# Fitting a nanobody to an MqsR family toxin

A surface that mixes charged and greasy side chains poses an awkward chemical problem. Covering its hydrophobic groups can pay well, but a binder that does so risks pulling water away from nearby charges, which then need new partners. Our target, an MqsR family toxin from a type II toxin-antitoxin system in Clostridiaceae, has such a surface, with lysines and acidic residues close to tyrosines.

The target sequence: MITGSWIEDPESVEAFLVEMKNRIQDSYENVKIIKRMRSEDKTFNFQVQYGLTHEIICKELLKLDISNYCYTDNDYDSKRGGVVWIFGQTLIYPGIYSYPEVYIKLKLNSKVICLSFHEKEYPLEYPYN

The starting nanobody (VHH): QVQLVESGGGLVQPGGSLRLSCAASGSPVSRYTMGWYRQAPGEQRESVASMSIKGIIDYADSVKGRFTISRDNAKNTVALQMNSLKPEDTAVYYCHALRRRRSSLDEYWGQGTQVTVSS

Every structure and binding effect below is a model's prediction, plausible perhaps, but not measured. Each step mutates the parent sequence, meaning the best design so far, and is compared with it. Residues are numbered sequentially along each chain, without an antibody numbering scheme. Mutations are always in the binder, whose three binding loops are CDR1, CDR2 and CDR3.

## Step 1: L105F

The L105F variant is weighed against the starting design, and its predicted binding is worse. This CDR3 mutation trades leucine for a larger aromatic side chain. Neither design can be placed reliably on the target, so no contacts explain the loss. L105 stays.

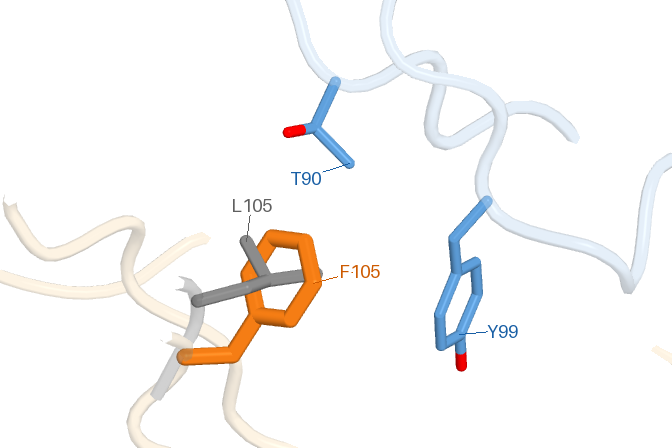
L105F, with the old side chain in gray, the new one in orange, and target residues T90 and Y99 in blue. The close-ups each come from a single predicted structure, whose polar contacts are dashed; the text follows the consensus of the predictions, so the two can differ.

## Step 2: H96Y

Applied to this binder, H96Y is predicted to be detrimental to binding. Tyrosine puts a bigger ring at the base of CDR3, but the complex is as uncertain as before, leaving the cause open. H96 is retained.

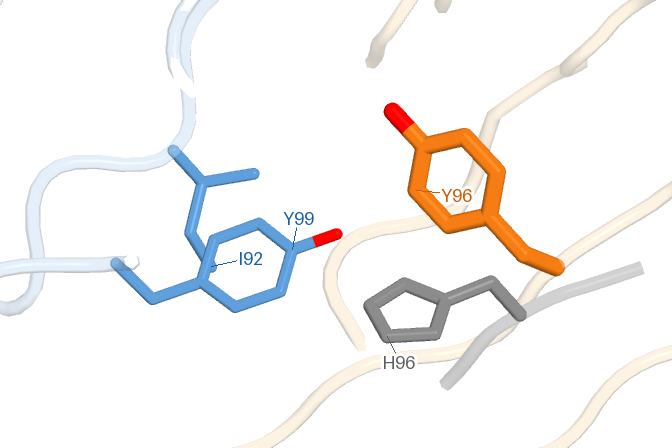
H96Y shown with target residues I92 and Y99.

## Step 3: S52F

With S52F in place, the binder is expected to underperform the parent sequence. A small polar residue in CDR2 becomes bulky and hydrophobic, and again there is no dependable interface to interpret. The starting design remains the parent.

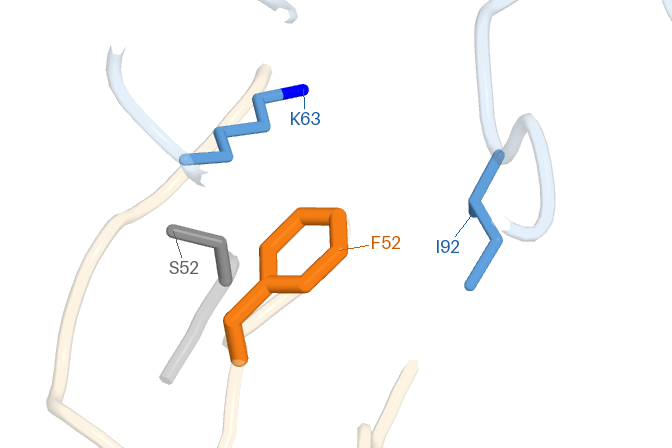
S52F shown with target residues K63 and I92.

## Step 4: K54Q

The predicted outcome of K54Q is an improvement in binding. The nanobody now takes up a well-defined position. In CDR2, Q54 lies against target K63 and hydrogen bonds to its backbone, as well as to target D65.

Glutamine's neutral amide can both donate and accept hydrogen bonds, and it may sit more comfortably beside a target lysine than another positive charge would. K54Q enters the parent sequence.

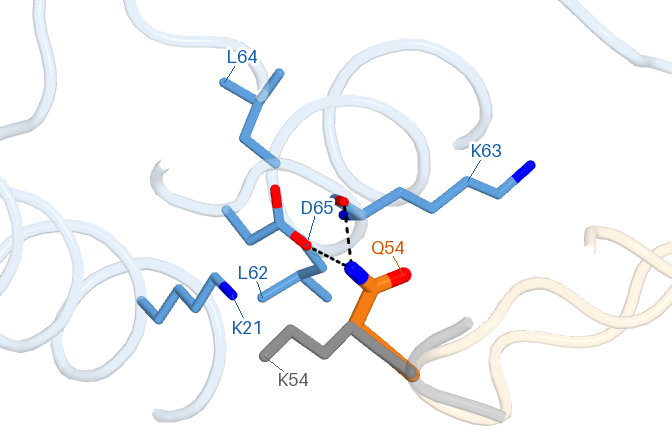
K54Q among target residues K21, L62, K63, L64 and D65.

## Step 5: R100L

Modelled engagement of the target wanes sharply with R100L. In the parent, this CDR3 arginine forms a salt bridge with target E101 and a hydrogen bond to target T90, while its backbone bonds to target N129.

Leucine can reproduce neither side-chain interaction, and the variant loses its clear placement. Arginine's charged tip appears to be an anchor, and R100 is kept.

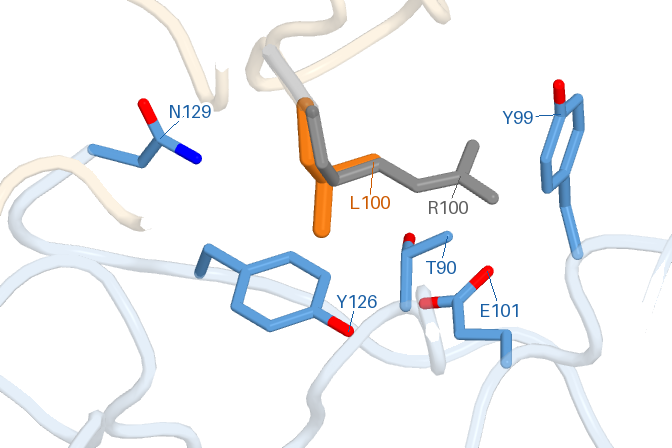
R100L with target residues T90, Y99, E101, Y126 and N129.

## Step 6: S52D and Y59I

Set against the parent sequence, the variant carrying S52D and Y59I is predicted to bind far worse. Both positions are in CDR2, where S52 rests against target K63 and Y59 only grazes target P94. After the mutations, the model cannot settle on a complex.

An aspartate near a lysine sounds attractive, but a charge in close quarters can cost more in lost hydration than it earns. That is only a possibility, since either mutation could be responsible. Both are dropped.

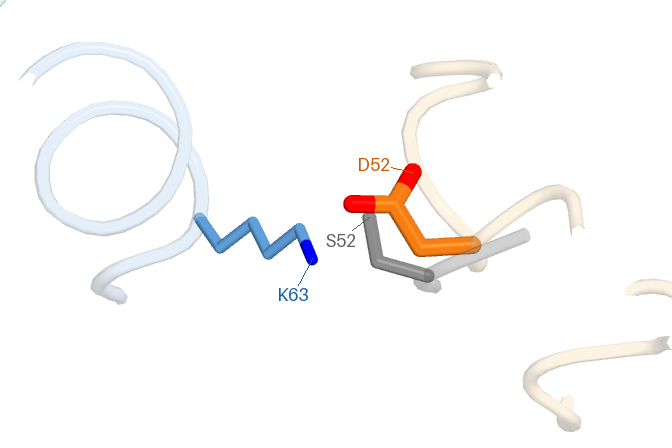
S52D beside target residue K63.

## Step 7: L98P

L98P is predicted to be highly detrimental to binding. L98, in CDR3, nestles against target I92 and Y99, a hydrophobic patch well suited to leucine. With proline, the binder's position becomes uncertain.

Proline has less reach, restricts the backbone and lacks an amide hydrogen, so it may spoil both the packing and the shape of the loop. The parent is unchanged.

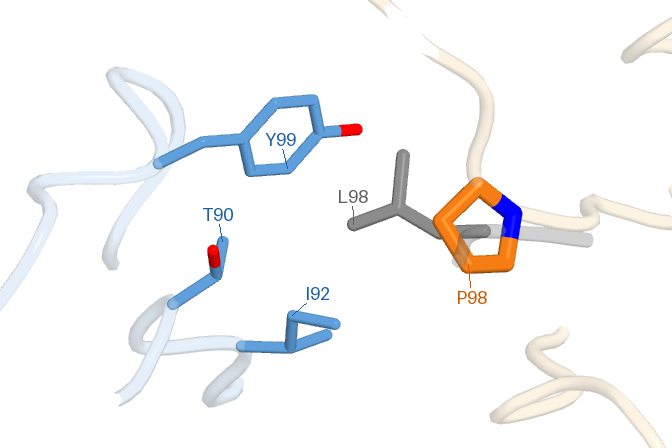
The L98P variant laid onto the earlier design's pose, with target residues T90, I92 and Y99.

## Step 8: I53T

With I53T in place, the binder far outperforms the parent sequence in predicted binding. This CDR2 residue only brushes target D65, both before and after. The contacts change elsewhere: binder Q54 gives up its hydrogen bond to the backbone of target K63 and gains one to target K21, while binder R102 gains one to the backbone of target Y126.

A smaller, polar side chain may suit the neighborhood of an aspartate and let the loops settle differently, although its own contact does not explain so large a gain. I53T is carried forward with K54Q.

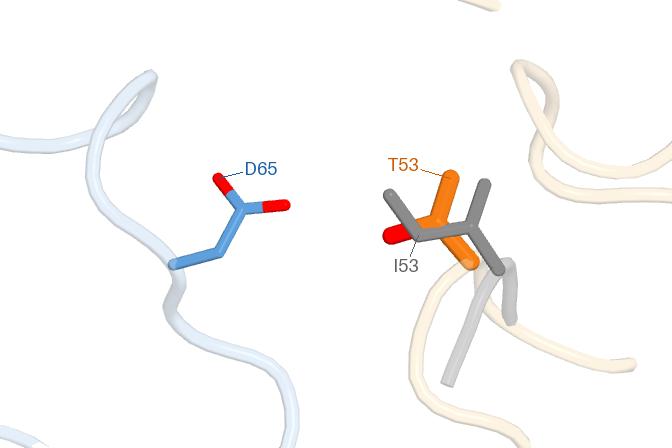
I53T beside target residue D65.

## Step 9: T33R

The computed outcome of T33R is a large loss of binding. T33, in CDR1, sits against target I92, and the arginine variant has no trustworthy placement. A long, charged side chain probably cannot fit where compact threonine meets a hydrophobic surface. T33 stays.

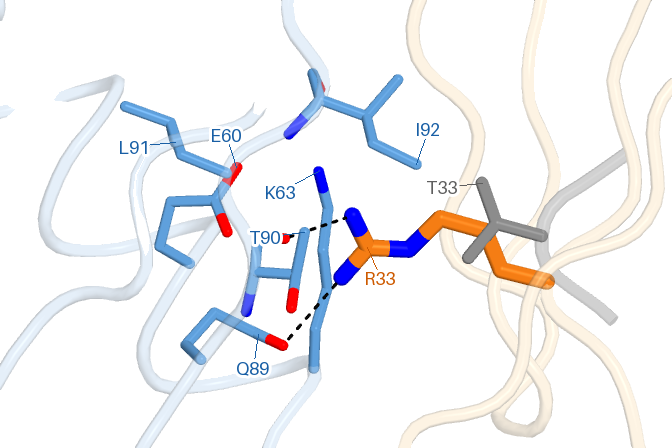
T33R with target residues E60, K63, Q89, T90, L91 and I92.

## Step 10: R102K

Predicted engagement of the target persists essentially unchanged with R102K. Lysine keeps this CDR3 position's charge and its contact with target N129, but loses the hydrogen bond to the backbone of target Y126.

That bond, which appeared in step 8, therefore seems to contribute little, perhaps because water serves as well. With no clear gain, the parent keeps R102.

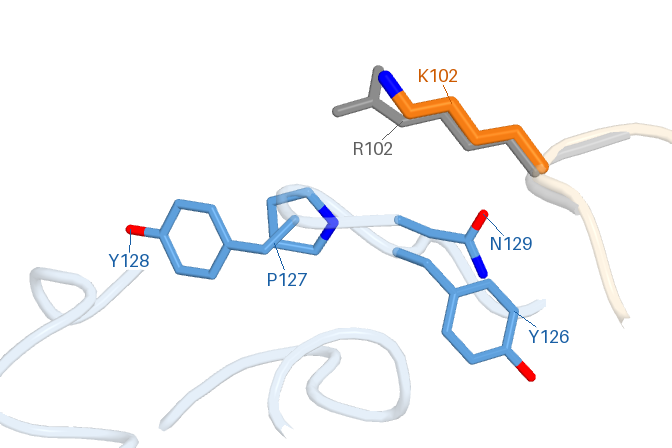
R102K with target residues Y126, P127, Y128 and N129.

## Step 11: I56V and L98I

The variant combining I56V and L98I is compared with the parent sequence, and its predicted binding is better. V56 in CDR2 lies against target K59, L62 and K63, just as isoleucine does. I98 in CDR3 inherits leucine's contacts with target I92 and Y99.

Since the partners are the same, the gain may come from a subtly better hydrophobic fit. Even lysines offer such a surface, along their hydrocarbon stems. Neither mutation can be credited alone, and both join the parent sequence.

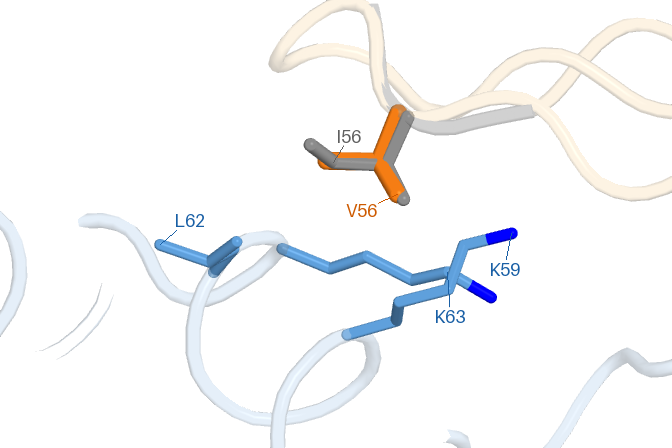
I56V with target residues K59, L62 and K63.

## Step 12: V56M and D58E

Applied together, V56M and D58E are predicted to be strongly detrimental to binding. Methionine keeps valine's partners. Nearby in CDR2, D58 forms salt bridges with target K59 and K63, lies against target Y93 and P94, and sits close to the like charge of target E60. E58 preserves all of this except the bridge to K59.

The backbone of binder I57 also loses its hydrogen bond to target K59. A new hydrogen bond from binder T53 to target D65, and added packing of binder R100 against target E101 and Y126, evidently fail to compensate. The longer side chains may push CDR2 out of register with the target helix, though their effects cannot be separated. Neither is kept.

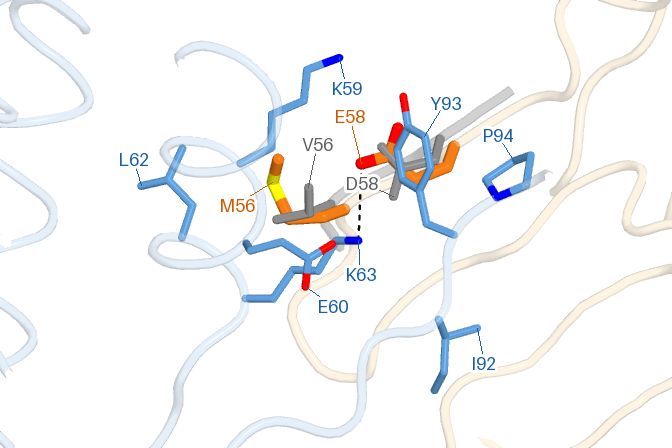
D58E and V56M with target residues including K59, E60, L62, K63, Y93 and P94.

## Step 13: I57L

With I57L in place, the binder roughly matches the parent sequence in modelled binding. This CDR2 residue hydrogen bonds to target K59 through its backbone, and leucine does the same. A main-chain contact plausibly tolerates such a conservative swap. I57 remains.

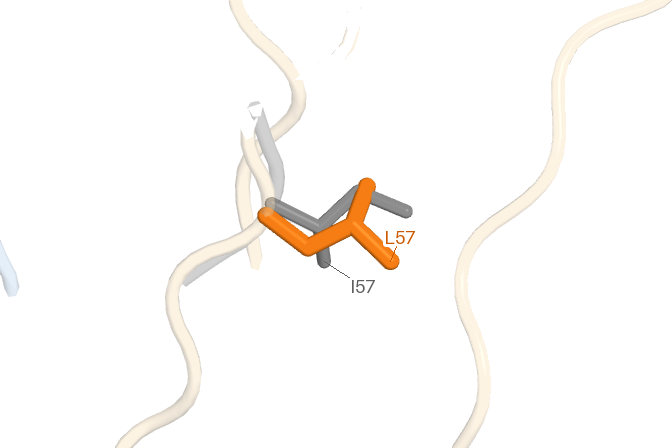
I57L, with no target residue near enough to be drawn.

## Step 14: Y59L

The predicted outcome of Y59L is no appreciable change in binding. Tyrosine and leucine each make only glancing contact with target P94, so the aromatic ring seems dispensable here.

This casts suspicion on S52D in step 6, without settling the matter, because isoleucine and leucine differ in shape. The parent keeps Y59.

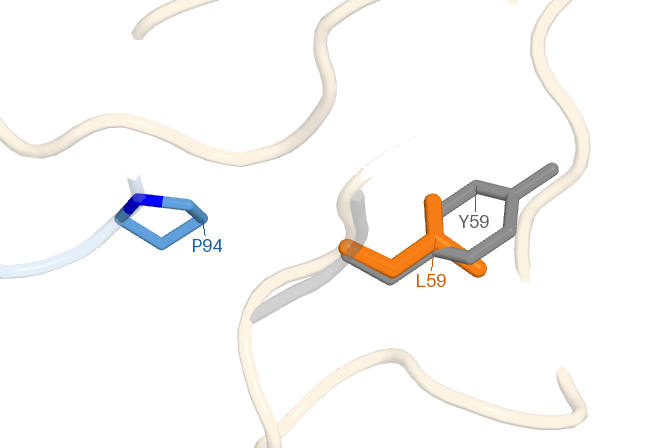
Y59L beside target residue P94.

## Step 15: D58T and R101G

With D58T and R101G, computed engagement of the target falls steeply. T58 still meets target Y93 and P94, but has no charge to pair with target K59 and K63. In CDR3, G101 gives up arginine's faint contact with target N129. Binder framework residue S47 also stops packing against target Y97, while binder R100 gains packing against target E101 and Y126.

The missing salt bridges are the likeliest cause, although glycine could also loosen CDR3. Both mutations are discarded.

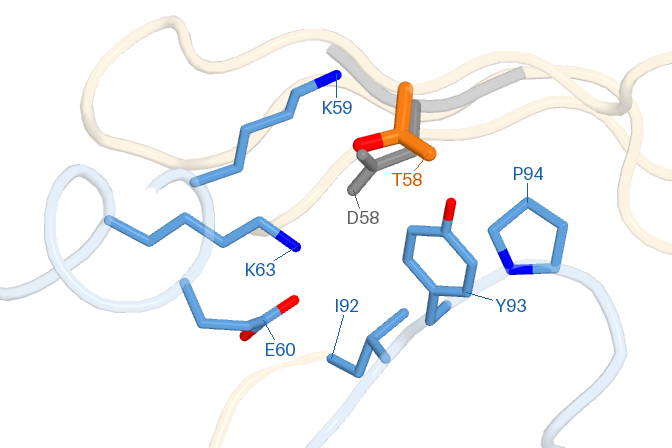
D58T with target residues K59, E60, K63, I92, Y93 and P94.

## Step 16: E107Q

Judged against the parent sequence, E107Q has about equivalent predicted binding. E107 in CDR3 both touches target Y99 and hydrogen bonds to it, whereas glutamine keeps only the packing. Neither the charge nor that bond appears to matter much. E107 stays.

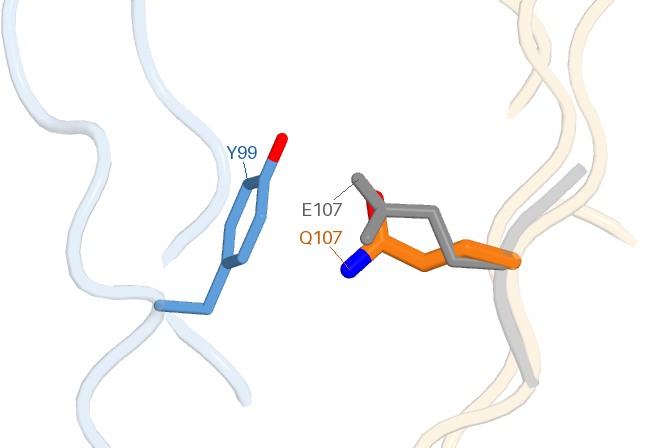
E107Q beside target residue Y99.

## Step 17: D58K

In this binder, D58K is predicted to be severely detrimental to binding. It puts a positive charge where aspartate pairs with target K59 and K63, and no convincing complex remains.

Lysine might have been drawn to target E60, but lost attraction and new repulsion at the two target lysines seem to dominate. This single mutation supports the suspicion from steps 12 and 15 that D58 is important, and the aspartate is retained.

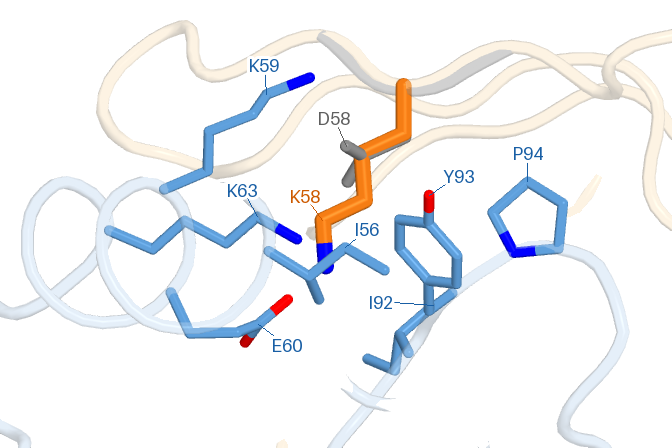
The D58K variant laid onto the earlier design's pose, with target residues including K59, E60, K63, Y93 and P94.

## Step 18: L105P

With L105P in place, the binder is expected to underperform the parent sequence. L105 in CDR3 leans on target Y99, while proline makes no lasting contact with the target. Binder R100 picks up packing against target Y126, but this apparently does not replace leucine's cover over the ring of target Y99. L105 is kept.

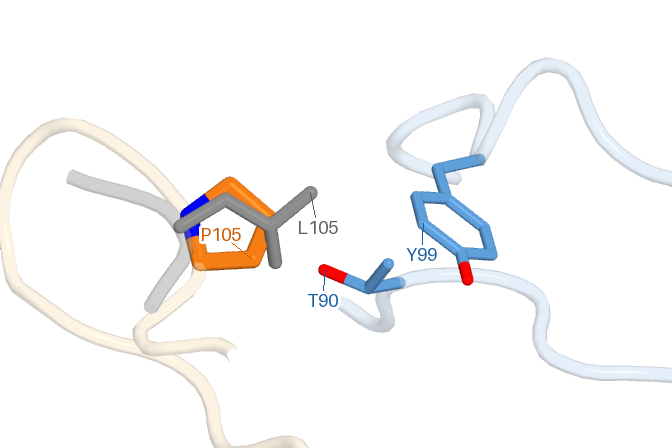
L105P with target residues T90 and Y99.

## The resulting design: I53T, K54Q, I56V and L98I

The best design overall is the one from step 11. It is predicted to bind far better than the starting nanobody, and its interface is modelled with confidence.

Its sequence: QVQLVESGGGLVQPGGSLRLSCAASGSPVSRYTMGWYRQAPGEQRESVASMSTQGVIDYADSVKGRFTISRDNAKNTVALQMNSLKPEDTAVYYCHAIRRRRSSLDEYWGQGTQVTVSS

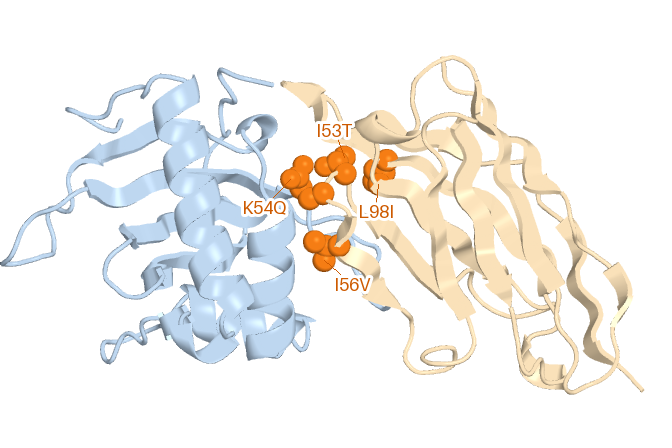
The whole final complex, with the target in pale blue, the binder in pale orange, and the side chains that differ from the start as orange spheres.

## What this target wants from a binder

The predictions favor a charged anchor in each of two loops. In CDR2, the short acid D58 pairs with target K59 and K63. In CDR3, R100 reaches target E101 and T90. Near target K21 and D65, neutral polar residues are preferred, with threonine at binder position 53 and glutamine at 54.

They also favor modest aliphatic side chains for packing: V56 against the target helix, I98 against target I92 and Y99, and L105 against target Y99. Compact T33 and S52 fit against target I92 and K63, respectively. Binder H96 and framework Y37 hydrogen bond to target Y99, and binder Y37 and S47 meet target Y97, although those framework positions are untested. Binder positions 57, 59, 102 and 107 tolerate the single swaps tried, without benefit.

The models argue against removing or reversing the anchor charges, putting a large residue at binder position 33 or 52, introducing bigger rings at 96 or 105, and placing proline at 98 or 105. Lengthening the side chains at 56 and 58 together is also disfavored, which suggests that this site cares about a side chain's reach as well as its chemistry.